# Mutating a minibinder against chloramphenicol acetyltransferase

The target was chloramphenicol acetyltransferase from Betaproteobacteria.

Target sequence: MKKIDISTWNRREHFAFFRKVDLPFYNVNTPVDITGLPEFVKSKSISLNSTLIYLTIQSMNQIENFRYRIRDDAVFLHDAVHPSFTHLKKGEDLFRIITMDCGNDLMQFDRDLKQAVAESTSYFNFSSAEGRDDLVFVSSLPWIAFTGLDHTLSLNRDDAIPRVSWGRFLIRDGQTMLPFNIRVNHVFVDGLHVGLFFDEFARQLQRILEQS

Starting binder sequence: HDALSAAMREMAEEILEYRRKIRRKAGDPGGRSEVLPMRAQLDWALDQFAMTYGPETLRRVLARS

All structures and effects on binding here were computed, not measured.

## 1. Positions 14, 38, 40 and 51

The starting binder, the first template, received lysine in place of Glu14 in helix 1 and, in helix 2, valine in place of Met38, leucine in place of Ala40 and tyrosine in place of Met51. Glu14 had hydrogen-bonded to the backbone of the target's Tyr123 and Phe124; the others had touched its Glu130, Phe137 and His151, respectively.

Predicted affinity was far lower than the template's. The variant could not be placed reliably on the target, leaving the cause unresolved.

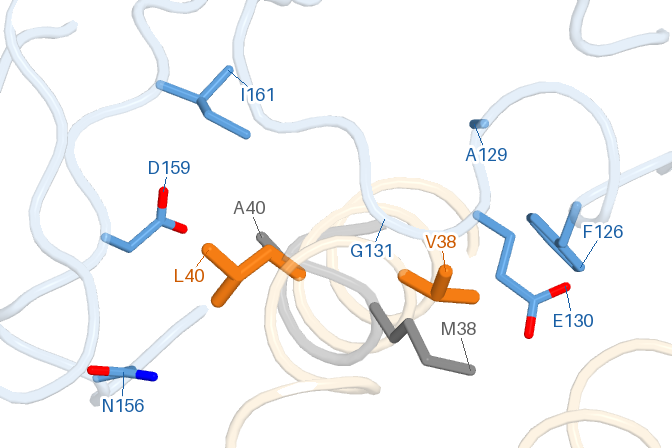
Leucine in place of Ala40 and valine in place of Met38 near target Phe126, Glu130 and Asn156, with old side chains gray, new ones orange and target residues blue. Throughout, dashed lines are the polar contacts of just the one model drawn; a bond that most other predictions lack is treated as absent in the text.

## 2. Positions 10 and 37

Phenylalanine went in place of Glu10, which had rested on the target's Tyr123, and aspartate in place of Pro37, which had lain against its Gly131–Asp133 loop.

Binding was expected to weaken greatly. Phe10 only grazed Tyr123. Asp37 formed a salt bridge with target Arg71 but sat near target Asp133, whose repulsion may have offset it.

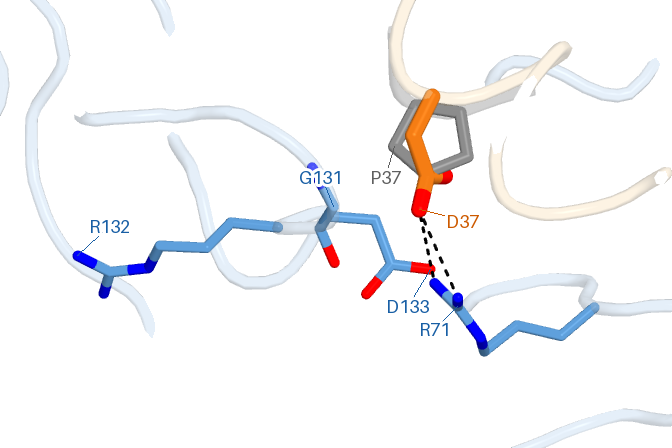
Aspartate in place of Pro37, with target Arg71 and Gly131–Asp133.

## 3. Positions 34 and 41

Lysine went in place of Glu34, which had sat near the target's like-charged Glu130, and phenylalanine in place of Gln41, which had hydrogen-bonded to the target's Phe126 backbone.

The modelled interaction kept roughly the template's strength, and the template stayed. Phe41 reached target Ser84, Ile97 and Phe137, perhaps compensating for the lost hydrogen bond.

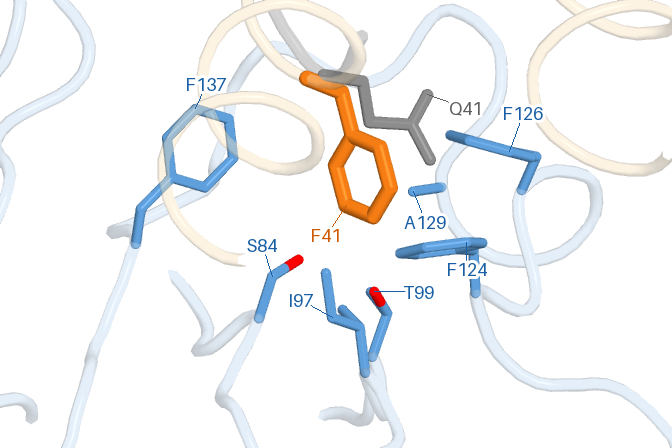
Phenylalanine in place of Gln41, with target Ile97, Phe126 and Phe137.

## 4. Positions 7, 14, 41 and 53

The mutations were methionine in place of Ala7, aspartate in place of Glu14, leucine in place of Gln41 and leucine in place of Tyr53. Ala7 had touched target Leu94. The other three had hydrogen-bonded to target backbone, Tyr53 at Asp93 and Phe95.

Severe impairment of binding was predicted. Met7 added contact with target Tyr123, but those hydrogen bonds all disappeared, a plausible cause. Asp14 kept its charge yet seemed too short to reach.

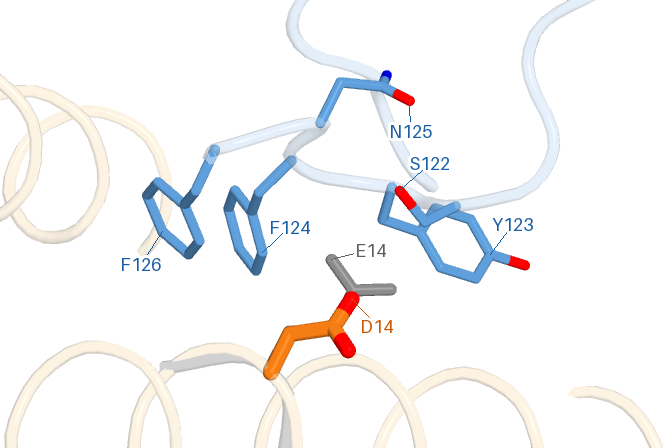
Aspartate in place of Glu14, with target Ser122–Phe126.

## 5. Positions 11, 42, 43 and 51

This trial put lysine in place of Met11, methionine in place of both Leu42 and Asp43, and arginine in place of Met51. Met11 had nestled against the target's Phe95, Tyr123 and Phe124, and Met51 against its His151; the others had made only glancing contact.

The mutations were predicted to disfavor complex formation. Lys11 hydrogen-bonded to the target's Phe95 backbone, and Arg51 to its Ser139 and Ser165. Placing a charge among aromatic rings may have cost more than these bonds returned.

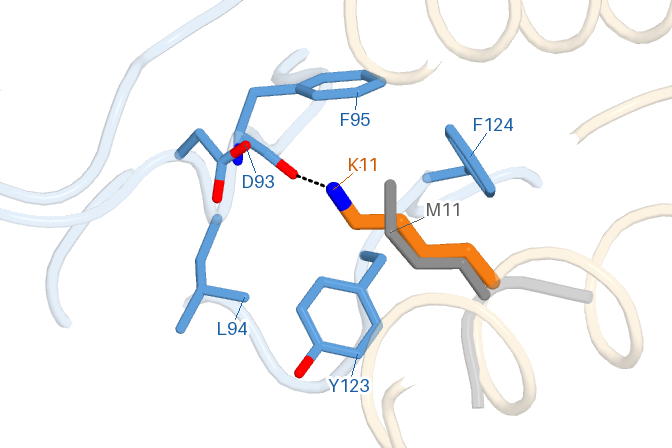
Lysine in place of Met11, with target Phe95, Tyr123 and Phe124.

## 6. Positions 36 and 43

Methionine went in place of Leu36, which had touched the target's Asn156 and Asp158, and proline in place of Asp43, which had brushed its Ser154.

Computed affinity fell far below the template's. Met36 shifted to target Arg71, and binder Gln41 lost hold of target Phe126. Pro43 touched Ser154 but, lacking a backbone NH, may have distorted helix 2.

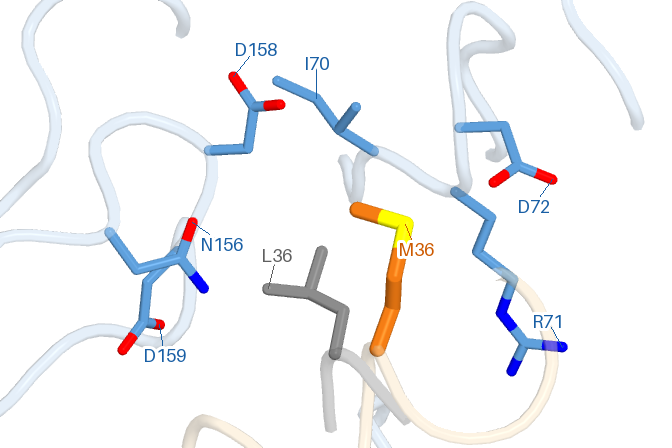
Methionine in place of Leu36, with target Arg71, Asn156 and Asp158.

## 7. Positions 14, 41, 49 and 53

Valine went in place of both Glu14 and Tyr53, isoleucine in place of Gln41, and leucine in place of Phe49. The first three had bonded to target backbone, while Phe49 had skimmed target Phe95 and Phe124.

Binding was expected to weaken. Val14, Ile41 and Leu49 found hydrophobic partners, while Val53 made no lasting contact. Nonpolar packing apparently failed to replace the hydrogen bonds.

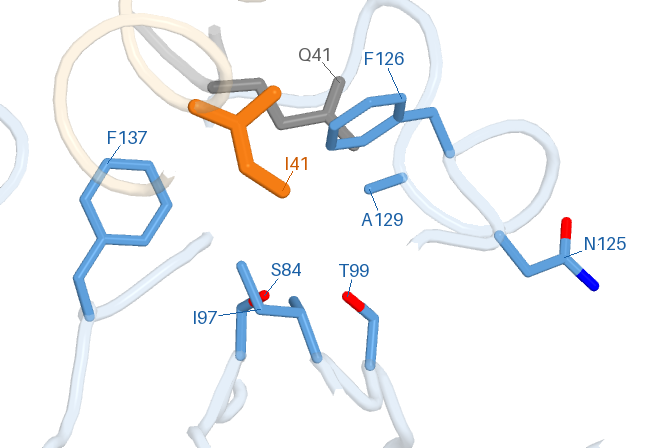
Isoleucine in place of Gln41, with target Phe126 and Phe137.

## 8. Positions 37 and 44

Alanine went in place of Pro37, beside the target's Gly131 loop, and phenylalanine in place of Trp44, which had covered target strand residues Ser84–Thr86, Ile97, Phe137 and Val138.

The modelled interaction gained strength, and this variant became the template. Ala37 kept Gly131, while Phe44 gave up Ser84 and Phe85 and reached target Ser139. The smaller ring may have fitted better, or alanine may have steadied the helix; the two were not tested apart.

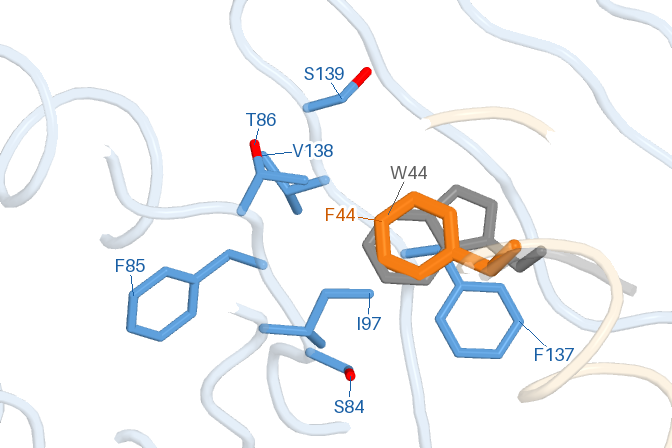
Phenylalanine in place of Trp44, with target Ile97 and Phe137–Ser139.

## 9. Positions 25 and 43

Tyrosine went in place of Lys25 and asparagine in place of Asp43, which had lightly touched the target's Glu130 and Ser154, respectively.

No net effect on binding was predicted, so neither was kept. Tyr25 hydrogen-bonded to Glu130 and Asn43 to target Arg163. Such bonds may have gained little over bonds to water.

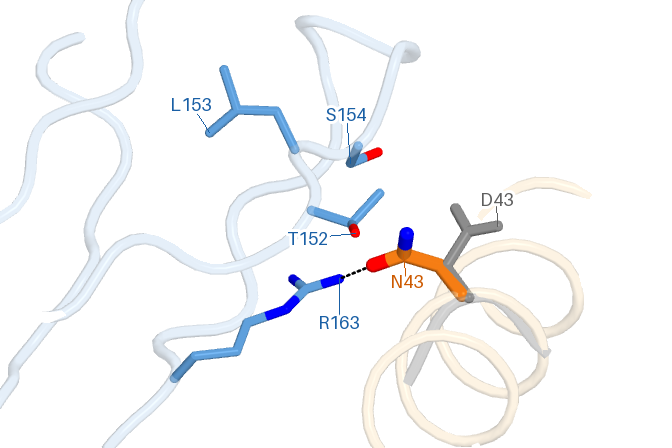
Asparagine in place of Asp43, with target Ser154 and Arg163.

## 10. Positions 10, 15, 32 and 33

The binder received glutamine in place of Glu10, leucine in place of Ile15, lysine in place of Arg32 and histidine in place of Ser33. These had touched the target's Tyr123, Phe124, Asp72 (faintly) and Arg71, respectively.

Predicted complex formation was essentially unaffected, and the template stayed. Each new residue kept its partner, with Leu15 adding target Phe126, which probably explained the tolerance.

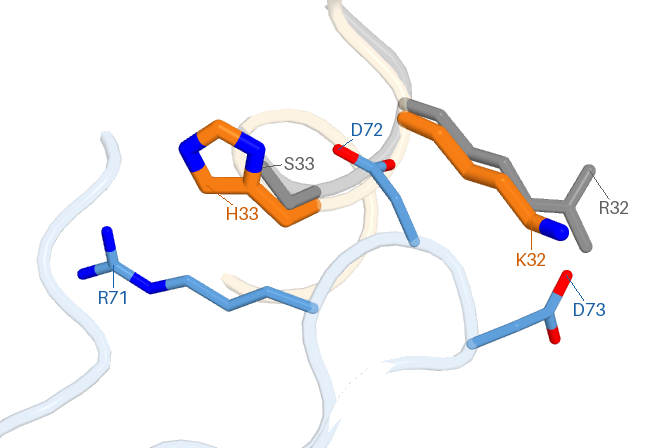
Histidine in place of Ser33 and lysine in place of Arg32, with target Arg71–Asp73.

## 11. Positions 32 and 34

Asparagine went in place of Arg32, which had grazed target Asp72, and arginine in place of Glu34, the acid near target Glu130.

Computed affinity was about the same, so the template remained. Asn32 stayed marginal, while Arg34 formed a salt bridge with Glu130. As in trial 3, reversing this charge brought no evident benefit, possibly because water screened it.

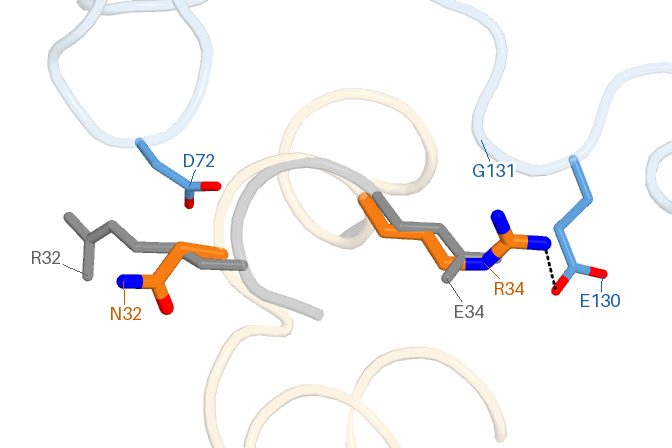
Arginine in place of Glu34 and asparagine in place of Arg32, with target Asp72 and Glu130.

## 12. Positions 14, 25, 37 and 43

Valine went in place of both Glu14 and Lys25, and tyrosine in place of both Ala37 and Asp43. Glu14 had held the target's Tyr123–Phe124 backbone and Ala37 had touched its Gly131; the others had been peripheral.

Binding was expected to weaken sharply. Tyr37 hydrogen-bonded to the target's Ile70 backbone, and Tyr43 lay along its Thr152–Ser154. Losing Glu14's hydrogen bonds, or crowding by the rings, may have outweighed these additions.

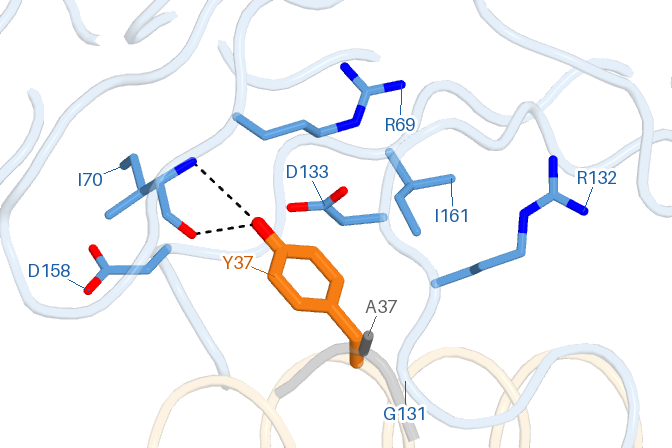
Tyrosine in place of Ala37, with target Ile70, Asp133 and Ile161.

## 13. Positions 4, 18, 34 and 41

The mutations were arginine in place of Leu4, phenylalanine in place of Tyr18, lysine in place of Glu34 and threonine in place of Gln41. Leu4 had touched target Leu94, Tyr18 and Gln41 had met target Phe126, and Glu34 had neighbored target Glu130.

The modelled interaction grew stronger, making this the template. Arg4 formed a salt bridge with target Asp93, Lys34 touched target Gly131, and Phe18 and Thr41 kept Phe126. Better charge matching may have helped, though no mutation was isolated. Gln41's hydrogen bond proved dispensable here, as did binder Tyr53's to Asp93.

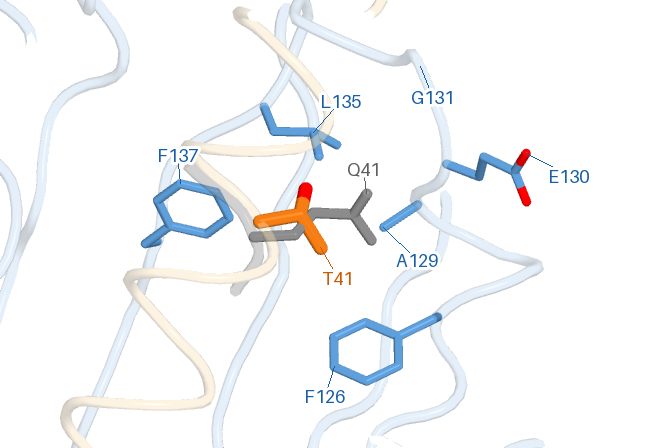
Threonine in place of Gln41, with target Phe126, Ala129 and Phe137.

## 14. Positions 11 and 38

Glutamate went in place of Met11, which had lain against target Tyr123 and Phe124, and isoleucine in place of Met38, which had touched target Glu130.

The predicted result was severe impairment of binding. Both kept their partners, so the contacts explained little. Burying a charge at position 11 may have been costly, as may putting a β-branched residue in helix 2.

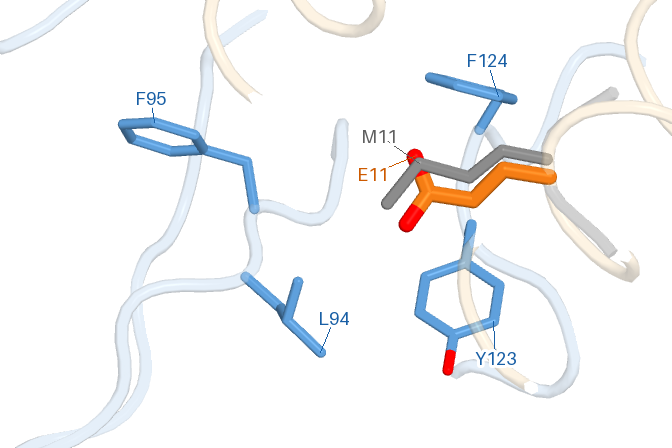
Glutamate in place of Met11, with target Tyr123 and Phe124.

## 15. Positions 11, 33, 41 and 44

Tryptophan went in place of both Met11 and Phe44, arginine in place of Ser33, and isoleucine in place of Thr41. Met11 and Thr41 had touched the target's Tyr123–Phe126 stretch, Phe44 its strands, and Ser33 its Arg71 and Asp72.

These mutations were predicted to disfavor complex formation strongly. Trp11 added target Leu94, Ile41 added Phe137, and Trp44 lost Ser139. Arg33 faced the like-charged Arg71, so repulsion, added bulk or both may have been responsible.

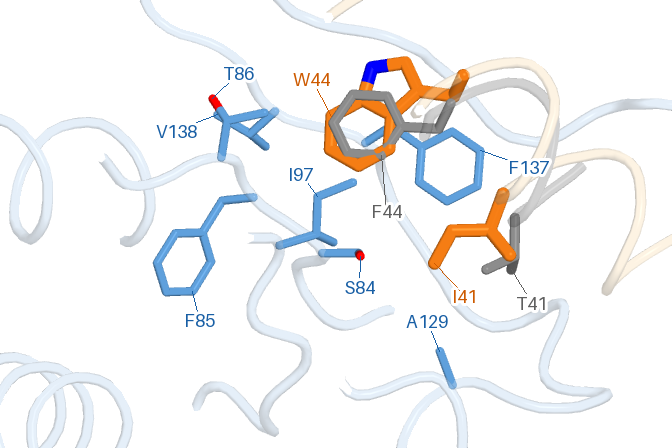
Tryptophan in place of Phe44 and isoleucine in place of Thr41, with target Phe85, Ile97 and Phe137.

## 16. Positions 10, 18, 41 and 52

Glutamine went in place of Glu10, tyrosine in place of Phe18, histidine in place of Thr41 and alanine in place of Thr52. Glu10 had touched target Tyr123, Phe18 and Thr41 had met its Phe126, and Thr52 had skimmed its Leu94 and Phe95.

Predicted affinity was lower than the template's. His41 hydrogen-bonded to target Ser84, but binder Phe44 lost target Phe85 and Ser139, and Tyr18 lost target Glu130. Histidine may have disturbed the neighboring ring's fit.

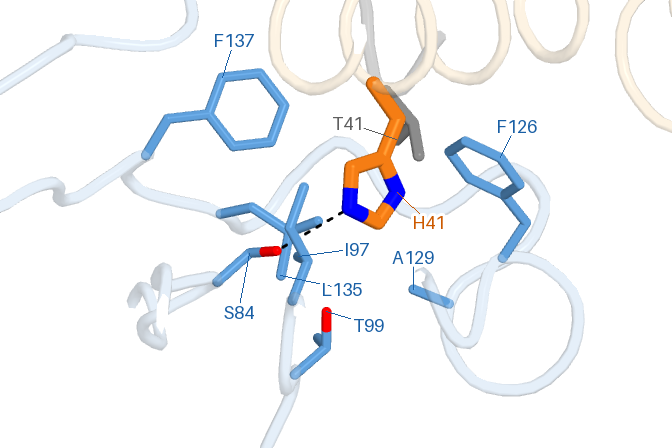
Histidine in place of Thr41, with target Ser84, Phe126 and Phe137.

## What the target wants from a binder

The best design came from trial 13 and carried Arg4, Phe18, Lys34, Ala37, Thr41 and Phe44.

Final binder sequence: HDARSAAMREMAEEILEFRRKIRRKAGDPGGRSKVLAMRATLDFALDQFAMTYGPETLRRVLARS

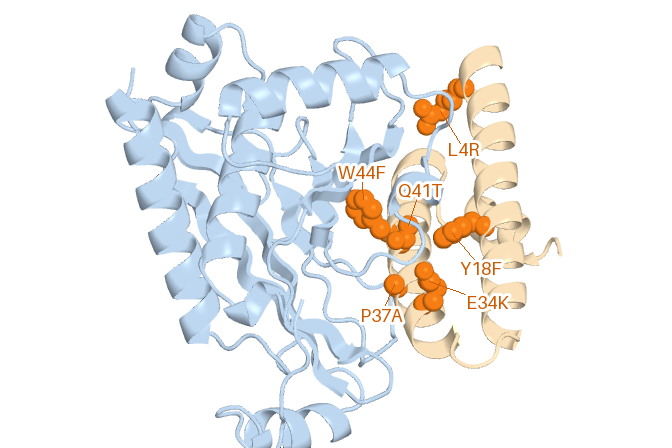
The final complex, with the target pale blue, the binder pale orange and side chains differing from the start as orange spheres.

In helix 1, the predictions favored methionine at 11 against the target's Tyr123 and Phe124, glutamate at 14 reaching their backbone, and an aromatic ring at 18 on its Phe126. Arginine at 4 complemented target Asp93. In helix 2, they favored phenylalanine at 44 on the target's strands, alanine at 37 beside its Gly131 loop, and compact threonine at 41. Positions 10, 15, 25, 32 and 34 tolerated some change.

The predictions went against designs with charge or tryptophan at 11, any tested replacement of Glu14, aspartate or tyrosine at 37, proline at 43, or arginine at 33. Because mutations always came in groups, these preferences remained inferences, and extra contacts alone did not ensure stronger predicted binding.